# Editing an antibody Fv against a bacterial toxin

The site on this bacterial toxin posed a mixed chemical problem. Its largely helical surface set aspartates and glutamates beside exposed aromatic rings and methionines, so a binder had to cover greasy side chains without stranding the neighbouring charges away from water.

The target sequence: MLKILTSPEAENDLDEIWWYIAQDNPDSADKLLDEIEETSRKLARFINMGRSRDELHPGLKSFPVGMYLIFYMPICGGIEIVRVLHGMMDIDSFF

The starting Fv: VH: QVQLVQSGAEVKKPGSSVKVSCKASGGSFSNVKISWVRQAPGQGLEYLGYIVPVLDKTNYNEKFKGRVTITADKSTSTAYMELSSLRSEDTAVYYCARSAINPFSPNYPMEVWGQGTMVTVSS VL: DVVMTQSPLSLPVTLGQPASISCRSSQSLVNRRGKSQLNWFQQRPGQSPRRLIYKISNRASGVPDRFSGSGSGTDFTLKISRVEAEDVGVYYCMQSSVSPSTFGQGTKLEIK

Structure prediction before any mutation:
């Protein structure tokens, strides 16, 4: 059974993303988080879909959803979602 | 530590505009949200809107739509709030407040506040 | 807009005694993720507001542990277990769950 673990930092990232989008449109915020969740399930099945981000941390991968990036790592039996960040943010400051 | 330093007090006539500045001292606008809040004399706090400078994303309280404009200059780490078509009921202290959105500073809404800028609108 | 109603509006308290401030929203603040953005701020006389509590119950850095927040849905409470002289000021709740963010009217805490 495939595992998808979400780090405490990624949980906070998702909360912040929801709040920022929902200021304009709560339905759009929900749709994006649904897309992130669906994409995470795909990444757990197809771990190598993401771009290697070893320059940030060994084994780290990223995959886009809209303007956001899912940062994840392989774990035994699945993946861990490490961060979810807007692509225009200063990404290095998060790692 | 980051401080927010606002421009000085202003006296304005009805129908004019005011632009209040908010400069981050000891930090930058990387991964932050700058919010604006006002307080009329003897009254409570009222939210105006925000900007996320790195995303150039704004959001406004609909009550002020059409009259308020929030901007930022990332190179000087300064946010601005402009309120047009001033009325006497716009007399208030205007505050900026910073929320961090990075992982090394957990997301604390309005964690740092400016000193406030008194705007007086008198006929 | 979501109306935030604070009670009481004036709160005279004896030093060393507990104090409790209620904040009620006109609609549920619970989002799809089960989270509510309900915050508490303190404004001491002549000062800018200061954040006390975020996300209902989390104390901001430097806030004494005599302050605590609780609640859910539409009913929220700020408690001070033992009031000190430095606690004099006006306390505001603020919701950010529904645009635009809105504040309660404020509760003025005084030492009697």
């Amino acid at each position: 059974m495939l595992k998808i673990l979400t780090s405490p930092e990624a949980e906070n990232d998702l909360d912040e993303i929801w709040w920022y989008i929902a200021q304009d449109n709560p339905d759009s915020a929900d749709k994006l988080l649904d897309e992130i969740e669906e994409t995470s399930r795909k990444l757990a099945r197809f771990i190598n879909m993401g771009r290697s981000r070893d320059e940030l941390h060994p084994g780290l991968k990223s995959f886009p959803v809209g303007m956001y990036l899912i940062f994840y790592m392989p774990i035994c039996g699945g993946i861990e979602i490490v961060r979810v960040l807007h692509g225009m943010m200063d990404i290095d400051s998060f790692f | 530590q980051v401080q927010l330093v606002q421009s000085g007090a202003e006296v304005k006539k009805p129908g004019s505009s005011v632009k209040v500045s908010c400069k981050a001292s000891g930090g930058s606008f990387s991964n932050v949200k700058i919010s604006w809040v006002r307080q009329a004399p003897g009254q409570g706090l009222e939210y105006l809107g925000y900007i996320v400078p790195v995303l150039d994303k704004t959001n406004y309280n609909e009550k002020f739509k059409g009259r308020v404009t929030i901007t930022a200059d990332k190179s000087t780490s300064t946010a601005y709030m402009e309120l047009s078509s001033l009325r006497s009921e716009d007399t208030a202290v205007y505050y900026c407040a910073r929320s961090a959105i990075n992982p090394f500073s957990p997301n604390y809404p309005m964690e740092v506040w400016g000193q406030g800028t008194m705007v007086t609108v008198s006929s | 807009d979501v109306v935030m109603t604070q009670s009481p509006l004036s709160l005279p308290v004896t030093l060393g005694q507990p104090a409790s401030i209620s904040c009620r929203s006109s609609q549920s603040l619970v989002n799809r993720r089960g989270k509510s953005q309900l915050n508490w701020f303190q404004q001491r006389p002549g000062q800018s507001p200061r954040r006390l509590i975020y996300k209902i119950s989390n104390r901001a850095s430097g806030v004494p542990d005599r302050f605590s927040g609780s609640g859910s849905g539409t009913d929220f409470t700020l408690k001070i277990s033992r009031v000190e002289a430095e606690d004099v000021g006006v306390y505001y709740c603020m919701q950010s769950s529904v645009s635009p963010s809105t504040f309660g009217q404020g509760t003025k805490l005084e030492i009697k």

Nothing was measured at the bench; every structure and outcome here came from a predictive model. Binder residues are marked heavy or light, unmarked residues belong to the toxin, and numbering runs sequentially along each chain. Each candidate was built on the best design so far, the incumbent, and compared with it.

Candidate 1. Predicted affinity following heavy N31M turned out lower. This CDR-H1 asparagine had rested against M89 and F94 while hydrogen bonding to S93 and the backbone of D90. The variant could not be placed reliably, but a methionine side chain cannot replace those bonds, which probably outweighed any hydrophobic gain.

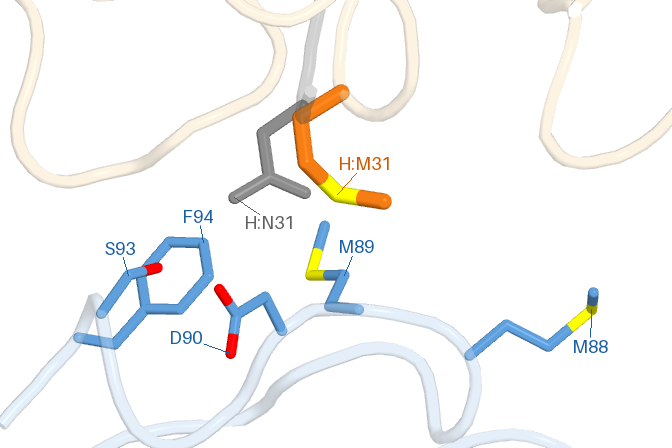
Heavy N31M beside toxin M89, D90, S93 and F94, with the old side chain gray, the new one orange and toxin residues blue. Dashes in these pictures mark polar contacts in a single prediction; the discussion ignores those that don't recur across predictions.

Candidate 2. With heavy Y50G, the complex was predicted to be less stable. The CDR-H2 tyrosine had only grazed Y20 and Q23, and the new pose was uncertain, so contacts explained little. The ring may have supported the surrounding loops in a way glycine could not.

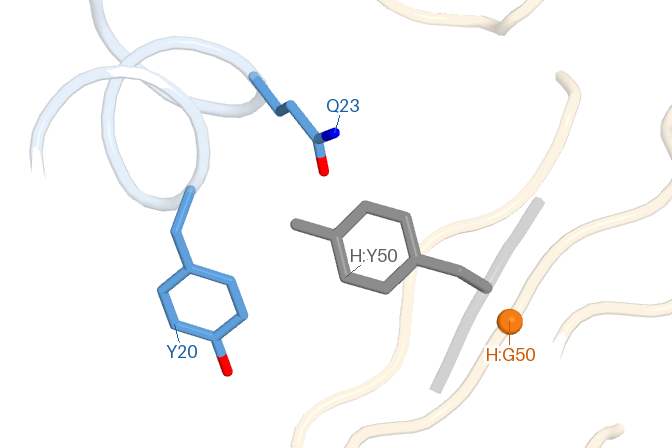
Heavy Y50G near toxin Y20 and Q23.

Candidate 3. Light N31H and light Q37E were made together in CDR-L1, and modelled binding declined. The asparagine had lain against W18 and W19, the glutamine against W19. No dependable pose emerged. A carboxylate near this acidic helix was a plausible liability, though its effect could not be separated from the histidine's.

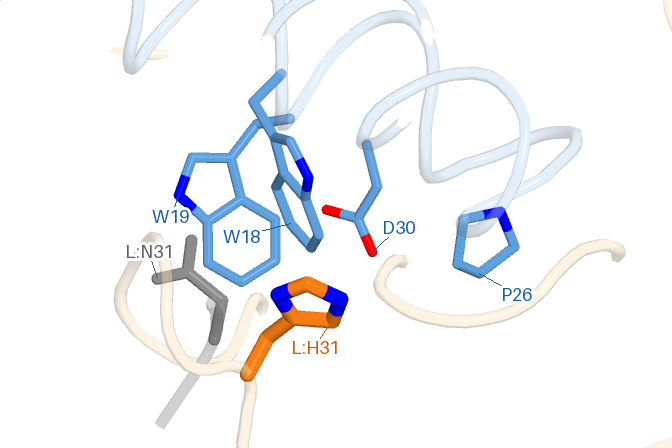
Light N31H near toxin W18, W19, P26 and D30.

Candidate 4. After light K55D, computed affinity came out lower. The CDR-L2 lysine had hydrogen bonded to N12. The aspartate's contacts were unresolved, but replacing a positive donor with an acid near D15 and E16 probably introduced repulsion.

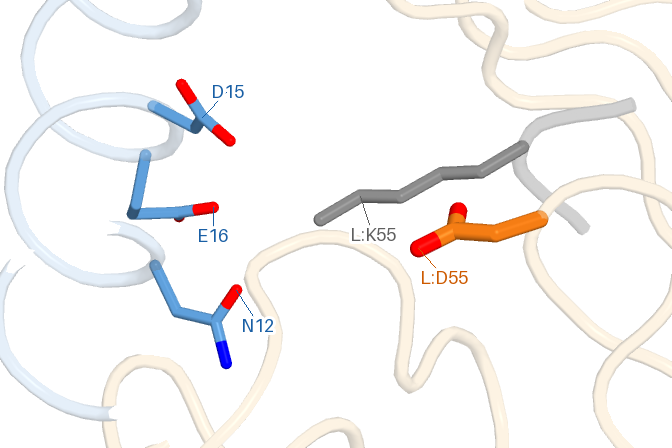
Light K55D near toxin N12, D15 and E16.

Candidate 5. Once the binder acquired heavy Y50S and light Q37I, the complex was expected to be less stable. The tyrosine had brushed Y20 and Q23, and the glutamine had met W19. Both edits changed the shape presented to this helix, but with no trustworthy pose, and neither tested alone, the cause stayed open.

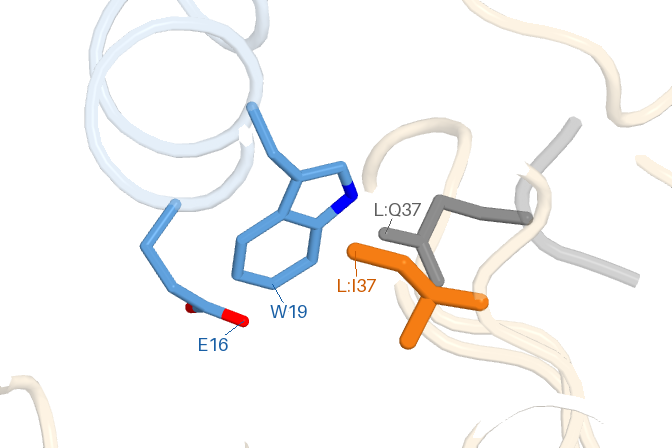
Light Q37I beside toxin E16 and W19.

Candidate 6. The edit was light R33Y, and the predicted result was a decline in binding. This CDR-L1 arginine had formed salt bridges with E11 and D15 and leaned on L14 and L33. The tyrosine's placement was uncertain, but a neutral ring could not preserve the charge pairing, the likeliest source of the loss.

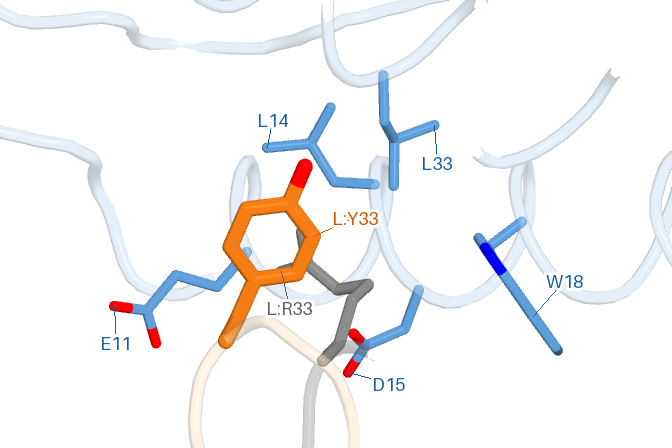
Light R33Y among toxin E11, L14, D15, W18 and L33.

Candidate 7. Following heavy N107D and light A60D, predicted affinity fell. The CDR-H3 asparagine had sat against E16, whereas the CDR-L2 alanine had no persistent toxin contact. The variant lacked a reliable pose. Repulsion between heavy D107 and E16 was a reasonable suspicion, although the light edit could also have contributed.

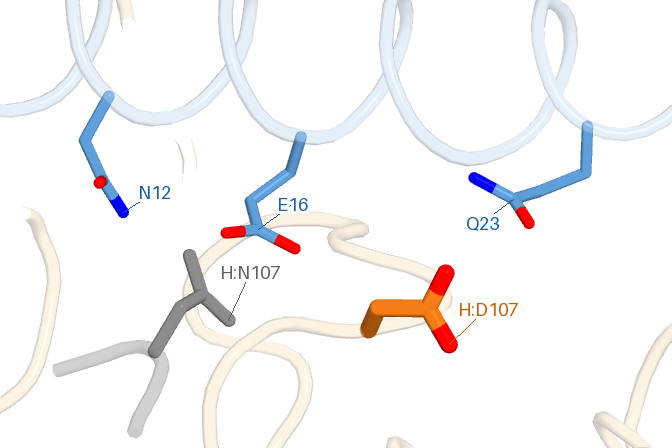
Heavy N107D, overlaid on the earlier design's pose, with toxin N12, E16 and Q23.

Candidate 8. With light Q37L alone, the modelled complex was less stable, and the starting Fv remained the incumbent. Glutamine had contacted W19, while leucine could not be positioned with confidence. Hydrophobicity by itself was apparently not enough beside this tryptophan.

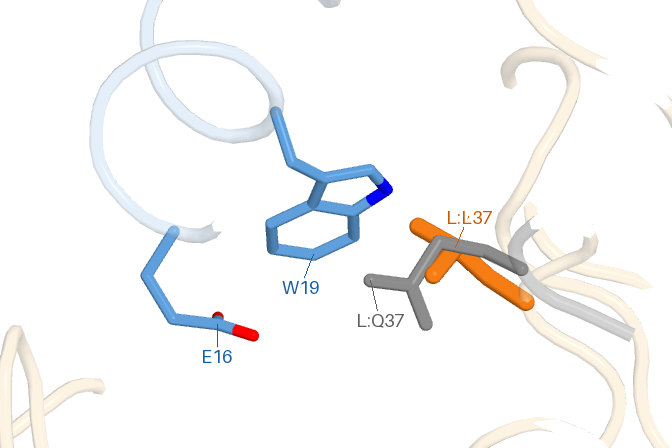
Light Q37L beside toxin E16 and W19.

Candidate 9. The edit was light Q37Y, and the predicted result was a large improvement in binding. Like glutamine, tyrosine lay against W19, but the pose shifted. Heavy N31 gained packing against D90, heavy N102 a hydrogen bond to E16, and heavy P103 contact with M89. Meanwhile heavy I101 left M89, heavy N102 left F94, and light N31 left W19. A broad aromatic ring with a polar tip may have suited the indole better than glutamine or leucine, reseating the Fv. This became the incumbent.

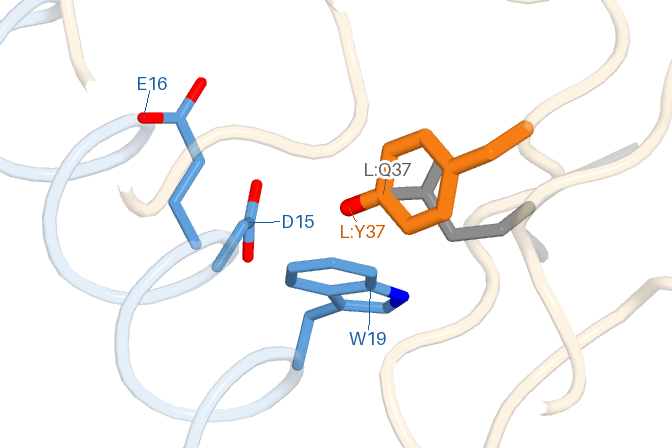
Light Q37Y beside toxin D15, E16 and W19.

Candidate 10. Computed affinity after heavy N31D and heavy P106S turned out much lower. The asparagine had bonded to S93 and the D90 backbone, and the proline had rested on E16 and W19. No credible pose was found. An acid facing D90, a loosened CDR-H3, or both could have been responsible.

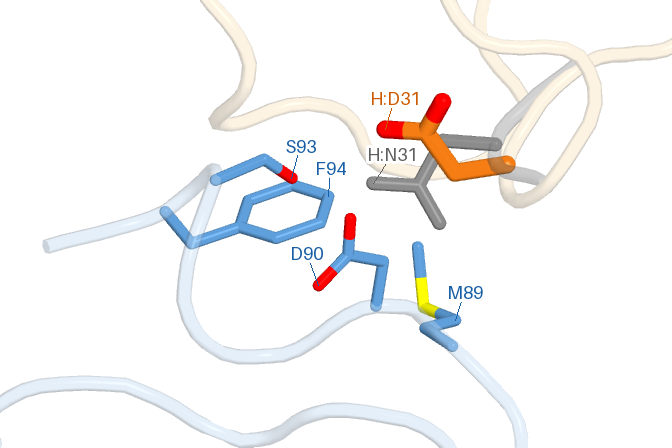
Heavy N31D, overlaid on the earlier design's pose, with toxin M89, D90, S93 and F94.

Candidate 11. On acquiring heavy K33M and light S36T, the binder was predicted to form a more stable complex. The CDR-H1 lysine had scarcely reached W19 in the incumbent, whereas methionine packed against it. Light position 36 made no consistent contact before or after. Heavy Y50 settled against Q23, and heavy V52 and heavy L55 against Y20, while CDR-H3 gave up a hydrogen bond to E16 and some packing with M89 and Y20. An uncharged, flexible side chain plausibly suited this aromatic patch, but neither edit was isolated. Both were carried forward.

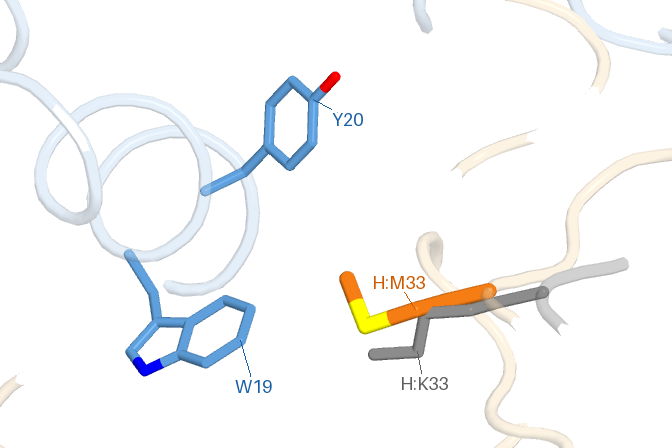
Heavy K33M beside toxin W19 and Y20.

Candidate 12. Heavy N31R and light S96I were introduced, and modelled binding declined sharply. Arginine kept the bond to S93 but lost the asparagine's bond to the D90 backbone and its packing with M89, D90 and F94. In CDR-L3, isoleucine retained a backbone hydrogen bond to W19 and added packing there. Elsewhere, heavy K57 gained a bond to the Y20 backbone, while heavy I101 lost M89 and light R32 lost P26. The contacts suggested that arginine was too long for the asparagine's niche, without clearing the isoleucine.

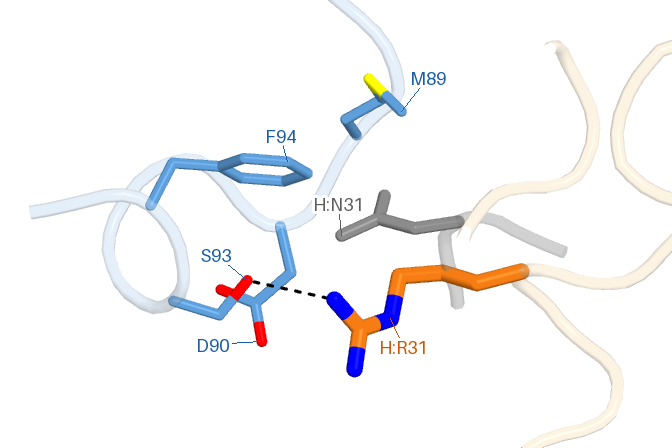
Heavy N31R near toxin M89, D90, S93 and F94.

Candidate 13. Following heavy V54Y and light Y37L, predicted affinity was far lower. The CDR-H2 valine had just skimmed M88, and its replacement reached M89 and D90. Leucine still touched W19, but heavy N59 lost its hydrogen bond to D24. These contacts hardly explained so large a drop. Loss of the ring at light 37 fitted the earlier results, though added bulk at heavy 54 might also have mattered.

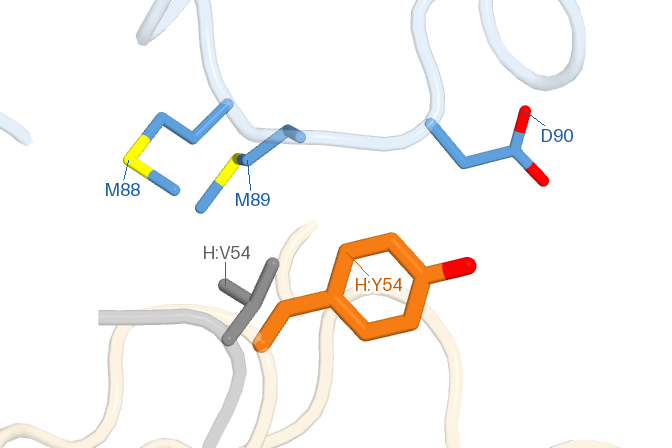
Heavy V54Y near toxin M88, M89 and D90.

Candidate 14. With light N31H and light Y37E, the complex was expected to be much less stable. The asparagine had contacted W18 and the tyrosine W19, and their replacements could not be placed securely. As in candidate 3, the edits were inseparable, but this time glutamate displaced an aromatic ring, which may explain the steeper fall.

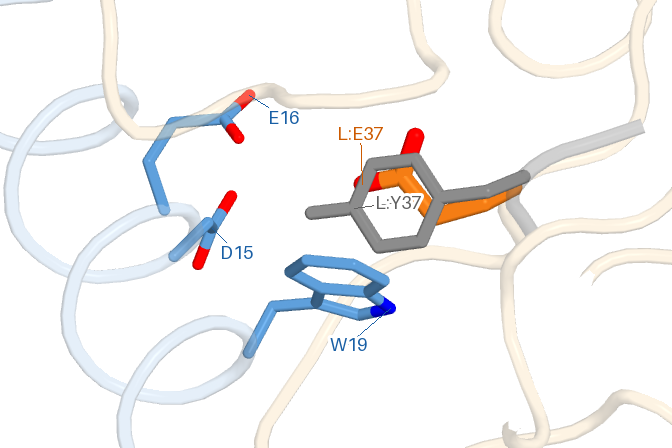
Light Y37E beside toxin D15, E16 and W19.

Candidate 15. The edits were heavy L55Y and light R32K, and the computed outcome was a steep decline in binding. Tyrosine met the same partners as the CDR-H2 leucine: Y20, H86 and M88. In CDR-L1, lysine kept the W18 contact and the D30 salt bridge, adding packing on D30, but lost arginine's bridge to D27 and contact with P26. Heavy Y50 also came away from Q23. Lysine probably could not span the acids as a guanidinium did, although the tyrosine's share remained unknown.

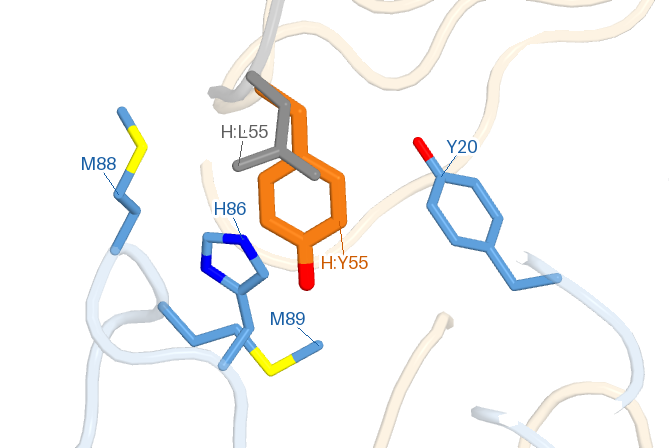
Heavy L55Y among toxin Y20, H86, M88 and M89.

The best design overall was candidate 11, carrying heavy K33M, light S36T and light Q37Y. Its interface was modelled with confidence, and its predicted binding was far better than that of the starting Fv.

Its sequence: VH: QVQLVQSGAEVKKPGSSVKVSCKASGGSFSNVMISWVRQAPGQGLEYLGYIVPVLDKTNYNEKFKGRVTITADKSTSTAYMELSSLRSEDTAVYYCARSAINPFSPNYPMEVWGQGTMVTVSS VL: DVVMTQSPLSLPVTLGQPASISCRSSQSLVNRRGKTYLNWFQQRPGQSPRRLIYKISNRASGVPDRFSGSGSGTDFTLKISRVEAEDVGVYYCMQSSVSPSTFGQGTKLEIK

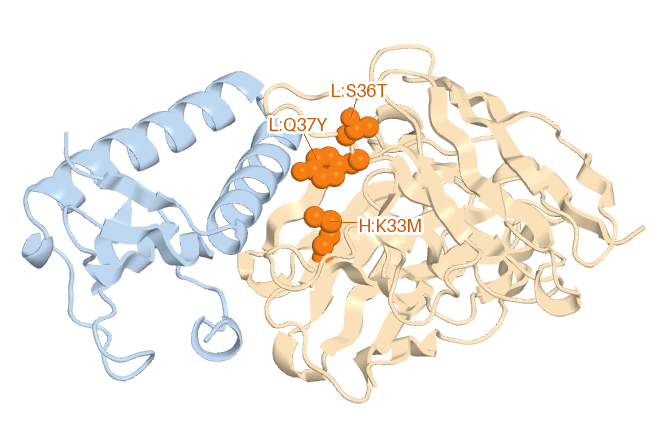
The whole final complex, with the toxin pale blue, the binder pale orange and side chains that differ from the start as orange spheres.

For this toxin, the predictions favored covering W19 with an aromatic ring, tyrosine at light 37, and, less certainly, with methionine at heavy 33. Around that patch they favored positive side chains facing the acidic surface: arginine at light 33, lysine at light 55 and probably arginine at light 32. Heavy 31 was best served by a small neutral amide bonding to S93 and the D90 backbone, and heavy 50 by its tyrosine. They argued against aliphatic residues at light 37, longer side chains at heavy 31 and, mostly on the evidence of paired edits, new carboxylates near the toxin's own.